The target was the protein YceI from Betaproteobacteria.

Target sequence: MTSRILKSTGTAFAAVLLTFNAHAVEYKAIDAAKSNVAFSYKQMGVGMDGKFKKFSAQLNFDPTKPAAAKATLEIDLASIDTGSSEADQEVTGKSWFHTAAFPKAVFVSNQIKQTAANQFEVAGKLTIKGQTKDISFPLKQTAQGNVGMFNGSFVMRRADFNIGEGMWAKFDTVANEVQVNFQITALASK

Starting minibinder sequence: MTKQEYAEFVARQILRKILKDYKEKGDDSEETYPVELDGKTYPVPQKDLKAFEEVVKKLKEFYLN

Backbone model:
Amino acid sequence: MTSRILKSTGTAFAAVLLTFNAHAVEYKAIDAAKSNVAFSYKQMGVGMDGKFKKFSAQLNFDPTKPAAAKATLEIDLASIDTGSSEADQEVTGKSWFHTAAFPKAVFVSNQIKQTAANQFEVAGKLTIKGQTKDISFPLKQTAQGNVGMFNGSFVMRRADFNIGEGMWAKFDTVANEVQVNFQITALASK
Amino acid sequence: MTKQEYAEFVARQILRKILKDYKEKGDDSEETYPVELDGKTYPVPQKDLKAFEEVVKKLKEFYLN
């Protein structure tokens, strides 16, 4: 009854070690040049892709209090780049994003859970074109010094947000599913 | 937008994707065939020609009905 009792007393050392690292890390500004918000979809079976050139994000995250974490992503929808100016003009128009009335897509988290080392499940509300839907997605964190990289992906359904109306509302030319992939690179606040 | 304008718009977006992929990833030795769309001629790689023709065929069926 000797070394095991001393090891049980050693449990307090493990708890003490955990308390020394309990600080919120806030990422107030992103490095847009090292960040990317991209999407892909099918048009008559052909893989199409695009990105948004303007967006902002805010992340407040304390690894010891994940329930208090908050993440926000705002996308300037007029910054869309499909590689085609004709397509960009169409998708910013009334039948699609209608950016004159709805300039931004906004995600606000309401829950962040750790699922493994540097891996999280993020749940929250996505608002596009006046429609708000609950989404969840995995998020992978990579940190090096004061730089944080956050990678996530999810599938959205454009019909849930009335994106593509009129002749575009059917899925026979542009599929309903849109794969979203993002990498947000941010500096930690001191 | 008319059915014909819609079909032509869709065909142009698909053709642009094929040509972008060819420009970025294509081999200069690949055979291309001239494809006319909206009064312009584009070099479409042979490997993509059948797929693009099928797209155009489906779009024609759409706006003729």

All structures and binding effects described here were computed, and it would take experiments to confirm them.

In the first trial, scoring F9N+V55W suggested far poorer binding to the target. In the starting design, Phe9 on the binder's first helix lay against the target's Glu86, Ala87, Glu90 and Trp168, while Val55 on the second helix touched the target's Met44. The variant could not be placed on the target with any confidence, so there were no new contacts to inspect. A small, polar asparagine would give up much of the ring's packing surface, and tryptophan may have been too bulky for the valine's space, but the two effects could not be separated. The starting design remained the parent sequence.

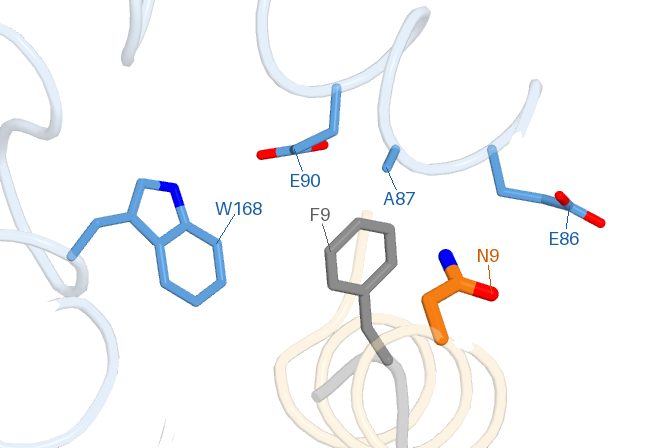
Close-up of F9N, with the old side chain in gray, the new one in orange, and target residues Glu86, Ala87, Glu90 and Trp168 in blue. Only one of the repeated predictions is pictured each time, with dashes for its possible hydrogen bonds; the text counts only contacts that most of the models share.

In the Y6F variant, the predicted interaction with the target was strengthened. Tyr6, early in the binder's first helix, had rested against the target's Met167, Trp168 and Thr173 and made a hydrogen bond to that threonine. Phenylalanine kept the same packing partners without the hydrogen bond. The ring therefore seemed to be what this largely nonpolar patch needed. A hydroxyl has to shed water on entering an interface, and its hydrogen bond may not have repaid that cost here. Y6F was carried forward into the parent sequence.

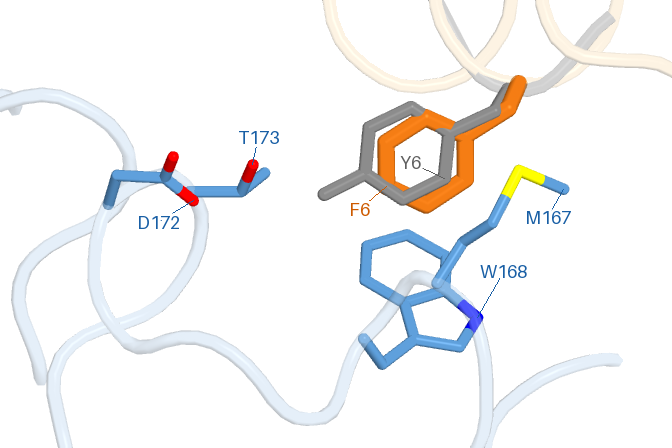
Y6F beside target residues Met167, Trp168, Asp172 and Thr173.

Judged against the parent sequence, the I14V variant's modelled hold on the target was neither firmer nor looser. Valine at this first-helix position reached the same target residues as isoleucine, namely Gln43, Met44 and Val46, so the extra carbon appeared dispensable. Nearby, the binder's Arg16 settled against the target's Glu86, and its Lys17 gained a salt bridge to the target's Asp49. These additions brought no clear benefit, and the parent kept Ile14.

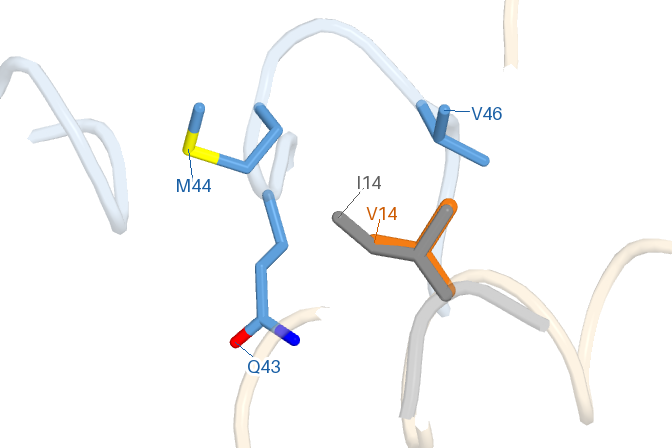
I14V with target residues Gln43, Met44 and Val46.

F62M was evaluated for its effect on binding, and the computed call was favorable. Phe62, near the end of the binder's second helix, had made no lasting contact with the target, whereas methionine reached the target's Met44 and Asp172. The neighboring binder residue Tyr63 also came to rest on the target's Lys170, and the binder's Arg16 on the target's Glu86. A flexible, unbranched side chain may have fitted where a rigid ring could not, letting this end of the helix join the interface. The parent sequence now carried Y6F+F62M.

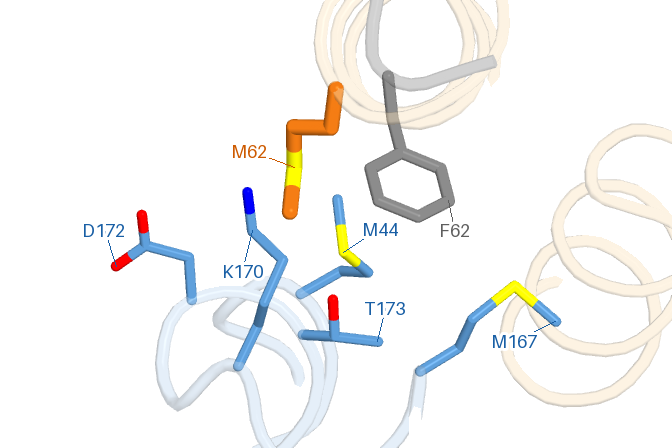
F62M with target residues Met44, Met167, Lys170, Asp172 and Thr173.

L59I probably left the binder holding the target about as tightly, according to the prediction. Both leucine and isoleucine at this second-helix position leaned on the target's Met44. The two are equal in size and similarly hydrophobic, and the pliable methionine apparently accommodated either branching pattern. The substitution was not kept.

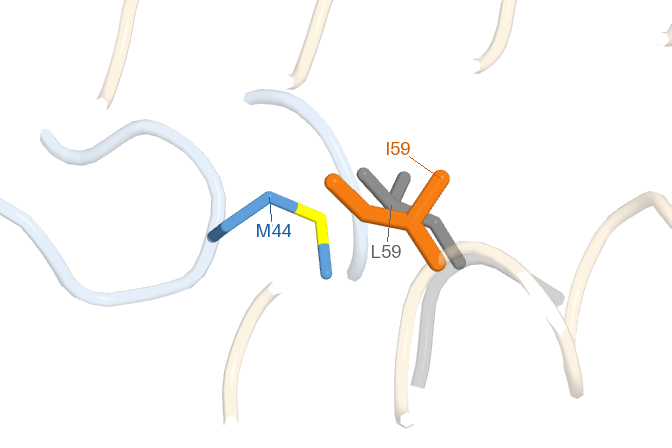
L59I next to the target's Met44.

Scoring I14V+K25N pointed to better binding. The binder's Val14 again kept the isoleucine's contacts with the target's Gln43, Met44 and Val46, and position 25, farther along the first helix, had no steady partner on the target as either lysine or asparagine. The polar contacts shifted, however. The binder's Gln13 gained packing against the target's Glu86, while its Arg16 traded packing on that glutamate for packing and a hydrogen bond with the target's Ser84.

I14V alone had been neutral, but that was before F62M, and K25N was never tried alone. Neither substitution could take the credit, and their own contacts did not explain the gain. Both were carried forward, making the parent sequence Y6F+I14V+K25N+F62M.

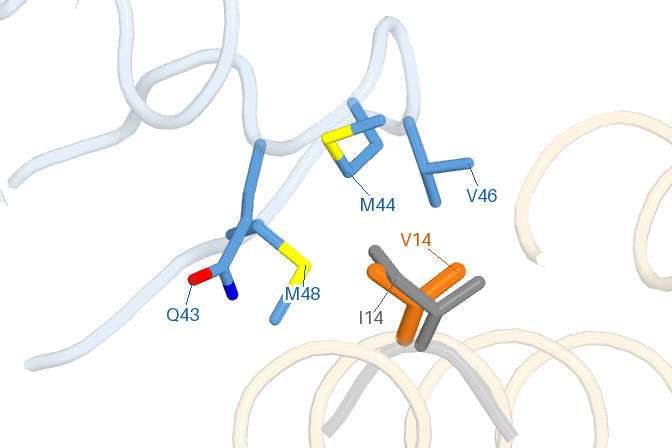
I14V with target residues Gln43, Met44, Val46 and Met48.

In the A51H variant, the computed interaction with the target was weakened. Ala51 on the binder's second helix had stayed clear of the target, and the longer histidine reached the target's Val46. Elsewhere, the binder's Tyr63 gained a hydrogen bond to the backbone of the target's Met167, and its Arg16 moved its packing from the target's Ser84 to Glu86. Meanwhile, binder residues Gln13 and Lys17 stopped packing against the target's Glu86 and Gly47, respectively. One reading is that the imidazole made its new contact at the expense of how the first helix sat. The parent kept Ala51.

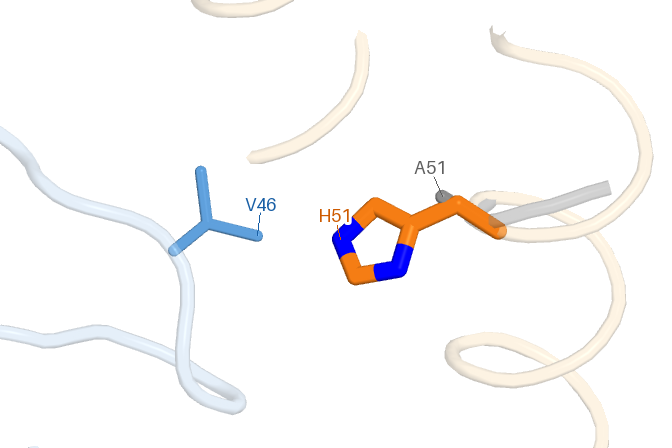
A51H next to the target's Val46.

Compared with the parent sequence, the E31P variant's predicted grip was essentially the same. Position 31 lay in a binder loop and did not engage the target before or after. Proline restricts the backbone, and here it also removed a negative charge, but the loop seemed to tolerate both changes. The parent stayed as it was.

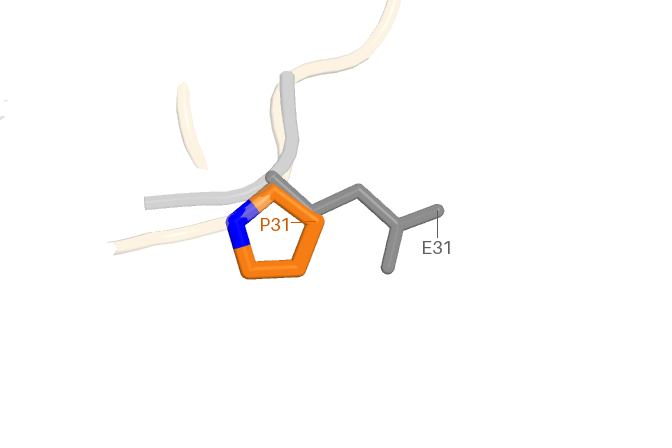
E31P, with no target residue near enough to be drawn.

V55F was assessed for its effect on binding, and the prediction was strongly unfavorable. Phenylalanine on the binder's second helix still touched the target's Met44, as valine had, and the losses appeared on the first helix. There, Val10 lost the target's Met44, Val14 lost the target's Gln43, and Gln13 no longer packed against the target's Glu86. Both helices gathered around Met44, so a large ring may have crowded that shared site and displaced its neighbors. This would also fit the first trial, although the tryptophan placed here came with a second substitution. Val55 was retained.

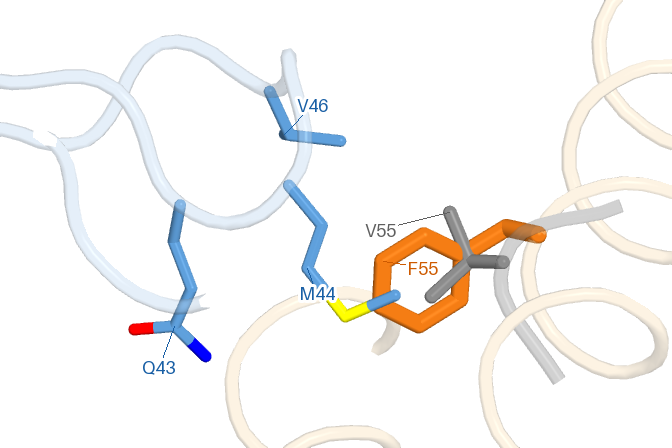
V55F with target residues Gln43, Met44 and Val46.

R12N+K17Y was expected to leave the binder attached far less tightly. Both positions lay on the binder's first helix. Arg12 had formed a salt bridge with the target's Glu86, and the shorter, neutral asparagine made no stable contact. Lys17 had formed a salt bridge with the target's Asp49 and a hydrogen bond to the backbone of its Gly47. Tyrosine preserved the lysine's packing on the target's Gly47 and Met48, but its only polar link was a hydrogen bond to Asp49.

The binder's Gln13 also let go of Glu86, and its Arg16 lost the hydrogen bond to the target's Ser84. New contacts from binder Lys58 to target Asp172, and from binder Tyr63 to the backbone of target Met167, did not compensate. Removing positive charges that faced acidic residues was a plausible cause, though each substitution's share was unknown. Neither was kept.

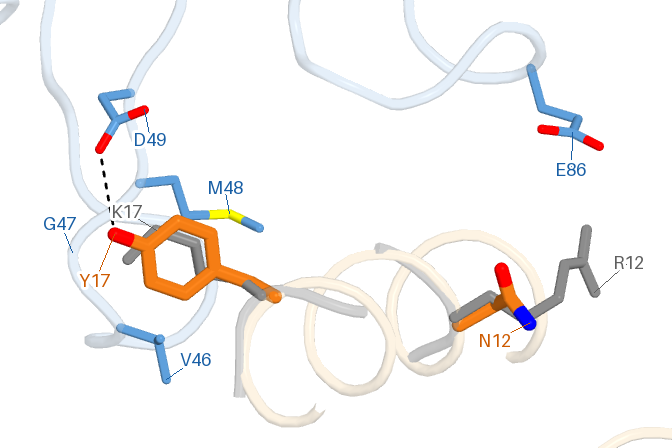
R12N+K17Y with target residues Val46, Gly47, Met48, Asp49 and Glu86.

Scoring L19I+L49I suggested unchanged binding. Binder positions 19 and 49, on the first and second helices respectively, had no persistent contact with the target as either leucine or isoleucine. Keeping their size and hydrophobicity presumably left the binding face undisturbed. The pair was not adopted.

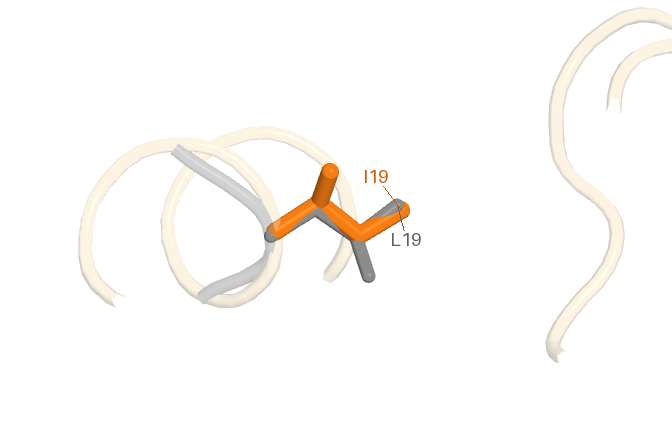
L19I, with no target residue close enough to appear.

In the A7V variant, the modelled strength of the interaction was preserved. Neither alanine nor valine at this first-helix position engaged the target directly. The binder's Tyr63 gained packing and a backbone hydrogen bond with the target's Met167, while binder residues Val10, Val14 and Lys17 lost their packing against the target's Met44, Gln43 and Gly47, respectively. The gains and losses may have balanced. Some of the same losses had accompanied V55F, so they were unlikely to be the whole explanation for that earlier drop. The parent kept Ala7.

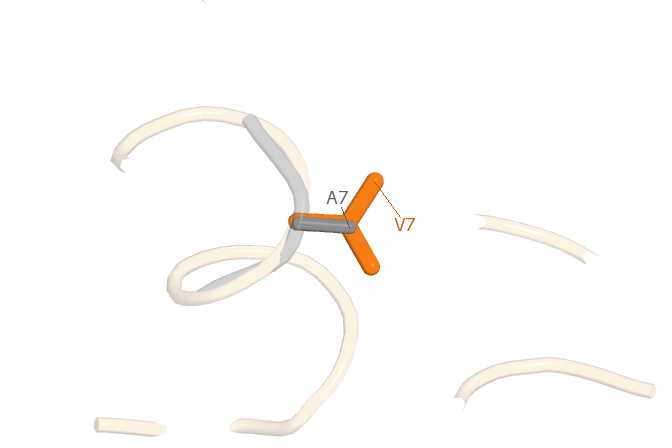
A7V, with no target residue within drawing range.

Set against the parent sequence, the E30G variant's computed hold was no firmer and no looser. This binder loop position stayed off the target in both forms. Glycine removes the side chain and frees the backbone, but neither change appeared to reach the interface, and the substitution was set aside.

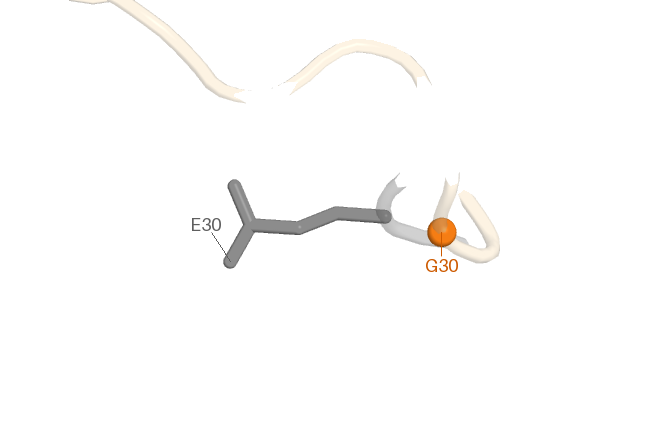
E30G, with no target residue near enough to be shown.

D28K+E31P was evaluated for binding, and the predicted effect was neutral. Neither binder loop position made a steady target contact, before or after. Together the substitutions made the binder more positive, which suggested that extra positive charge was of little use when it did not face an acidic partner. The parent sequence was unchanged.

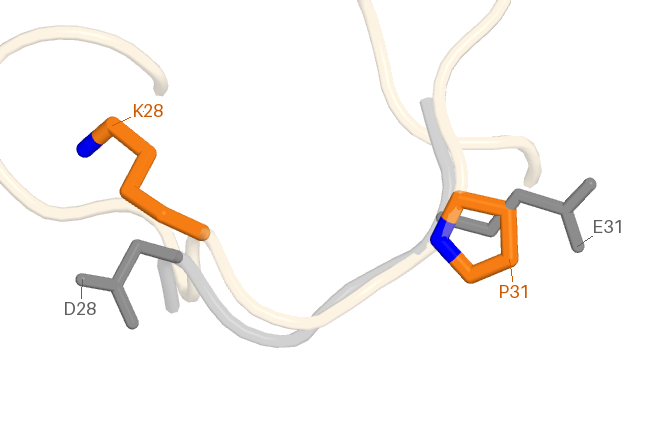
D28K+E31P, with no target residue close enough to be drawn.

L19I on its own was predicted to leave the binder attached about as tightly as before. This first-helix position again had no regular contact with the target as either residue, in line with the neutral result when it was paired with L49I. Leu19 stayed in the parent.

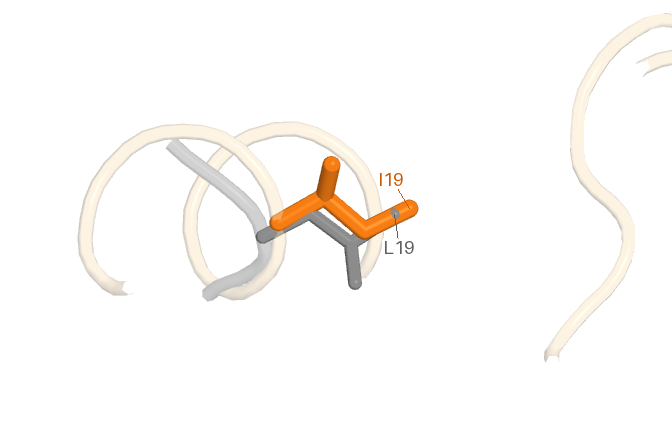
The single substitution L19I, with no target residue near enough to appear.

Scoring F9W suggested much poorer binding. In the parent sequence, Phe9 on the first helix lay against the target's Glu86, Glu90 and Trp168. Tryptophan kept those partners, reached the target's Ala87 and added a hydrogen bond to Glu86, while the binder's Tyr63 gained one to the backbone of the target's Met167. Farther along the first helix, however, Gln13, Val14 and Arg16 lost their packing against the target's Glu86, Gln43 and Ser84, respectively. The larger indole may have propped the helix out of its preferred position, although the contacts alone did not account for so large a drop. Phe9 was retained.

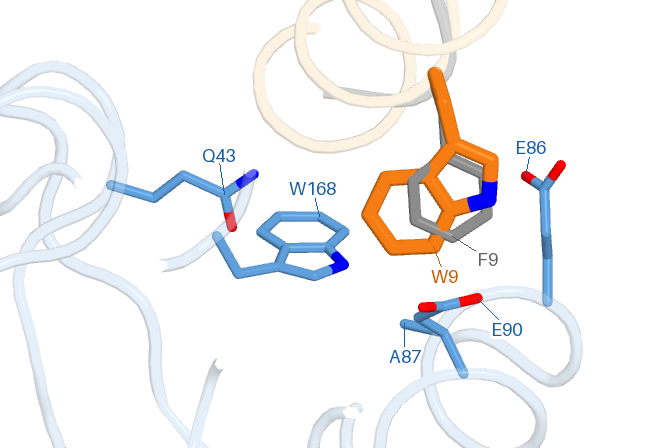
F9W with target residues Gln43, Glu86, Ala87, Glu90 and Trp168.

The best design overall was thus Y6F+I14V+K25N+F62M, which had a confidently modelled interface and was predicted to bind far better than the starting design.

Final sequence: MTKQEFAEFVARQVLRKILKDYKENGDDSEETYPVELDGKTYPVPQKDLKAFEEVVKKLKEMYLN

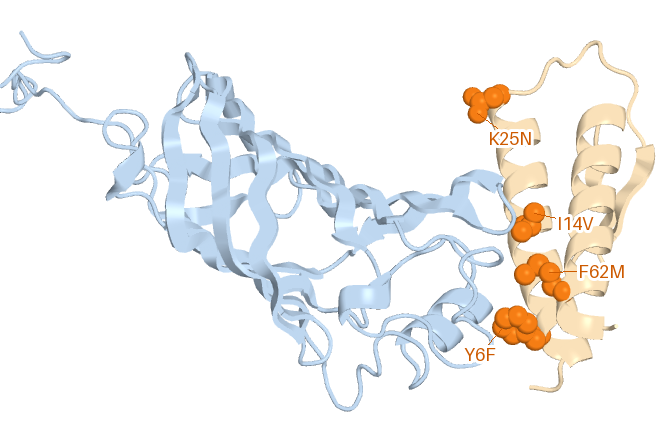
The whole final complex, with the target in pale blue, the binder in pale orange, and the side chains that differ from the start as orange spheres.

For this target, the predictions favored a first helix that combined closely fitting nonpolar side chains with well-placed polar ones. Phenylalanine was preferred over tyrosine at binder position 6, against the target's Met167, Trp168 and Thr173, and over tryptophan at position 9, against the target's Glu86, Glu90 and Trp168. Val10 and either valine or isoleucine at binder position 14 covered the target's Gln43 and Met44. On the polar side, the binder's Arg12, Gln13 and Arg16 engaged the target's patch around Ser84 and Glu86, while its Lys17 and Lys20 paired with the target's Asp49.

On the binder's second helix, the favored arrangement surrounded the target's Met44 with a compact Val55, the side chain of Lys58, and leucine or isoleucine at 59. Methionine was preferred over phenylalanine at 62. In the final model it lay on the target's Asp172 and made a backbone hydrogen bond to its Lys170, while the binder's Tyr63 engaged the target's Lys170 and Thr173. The loop substitutions made little difference. The predictions argued against bulkier rings at binder positions 9, 51 and 55, even where these added contacts, and against removing the positive charges at 12 and 17 together.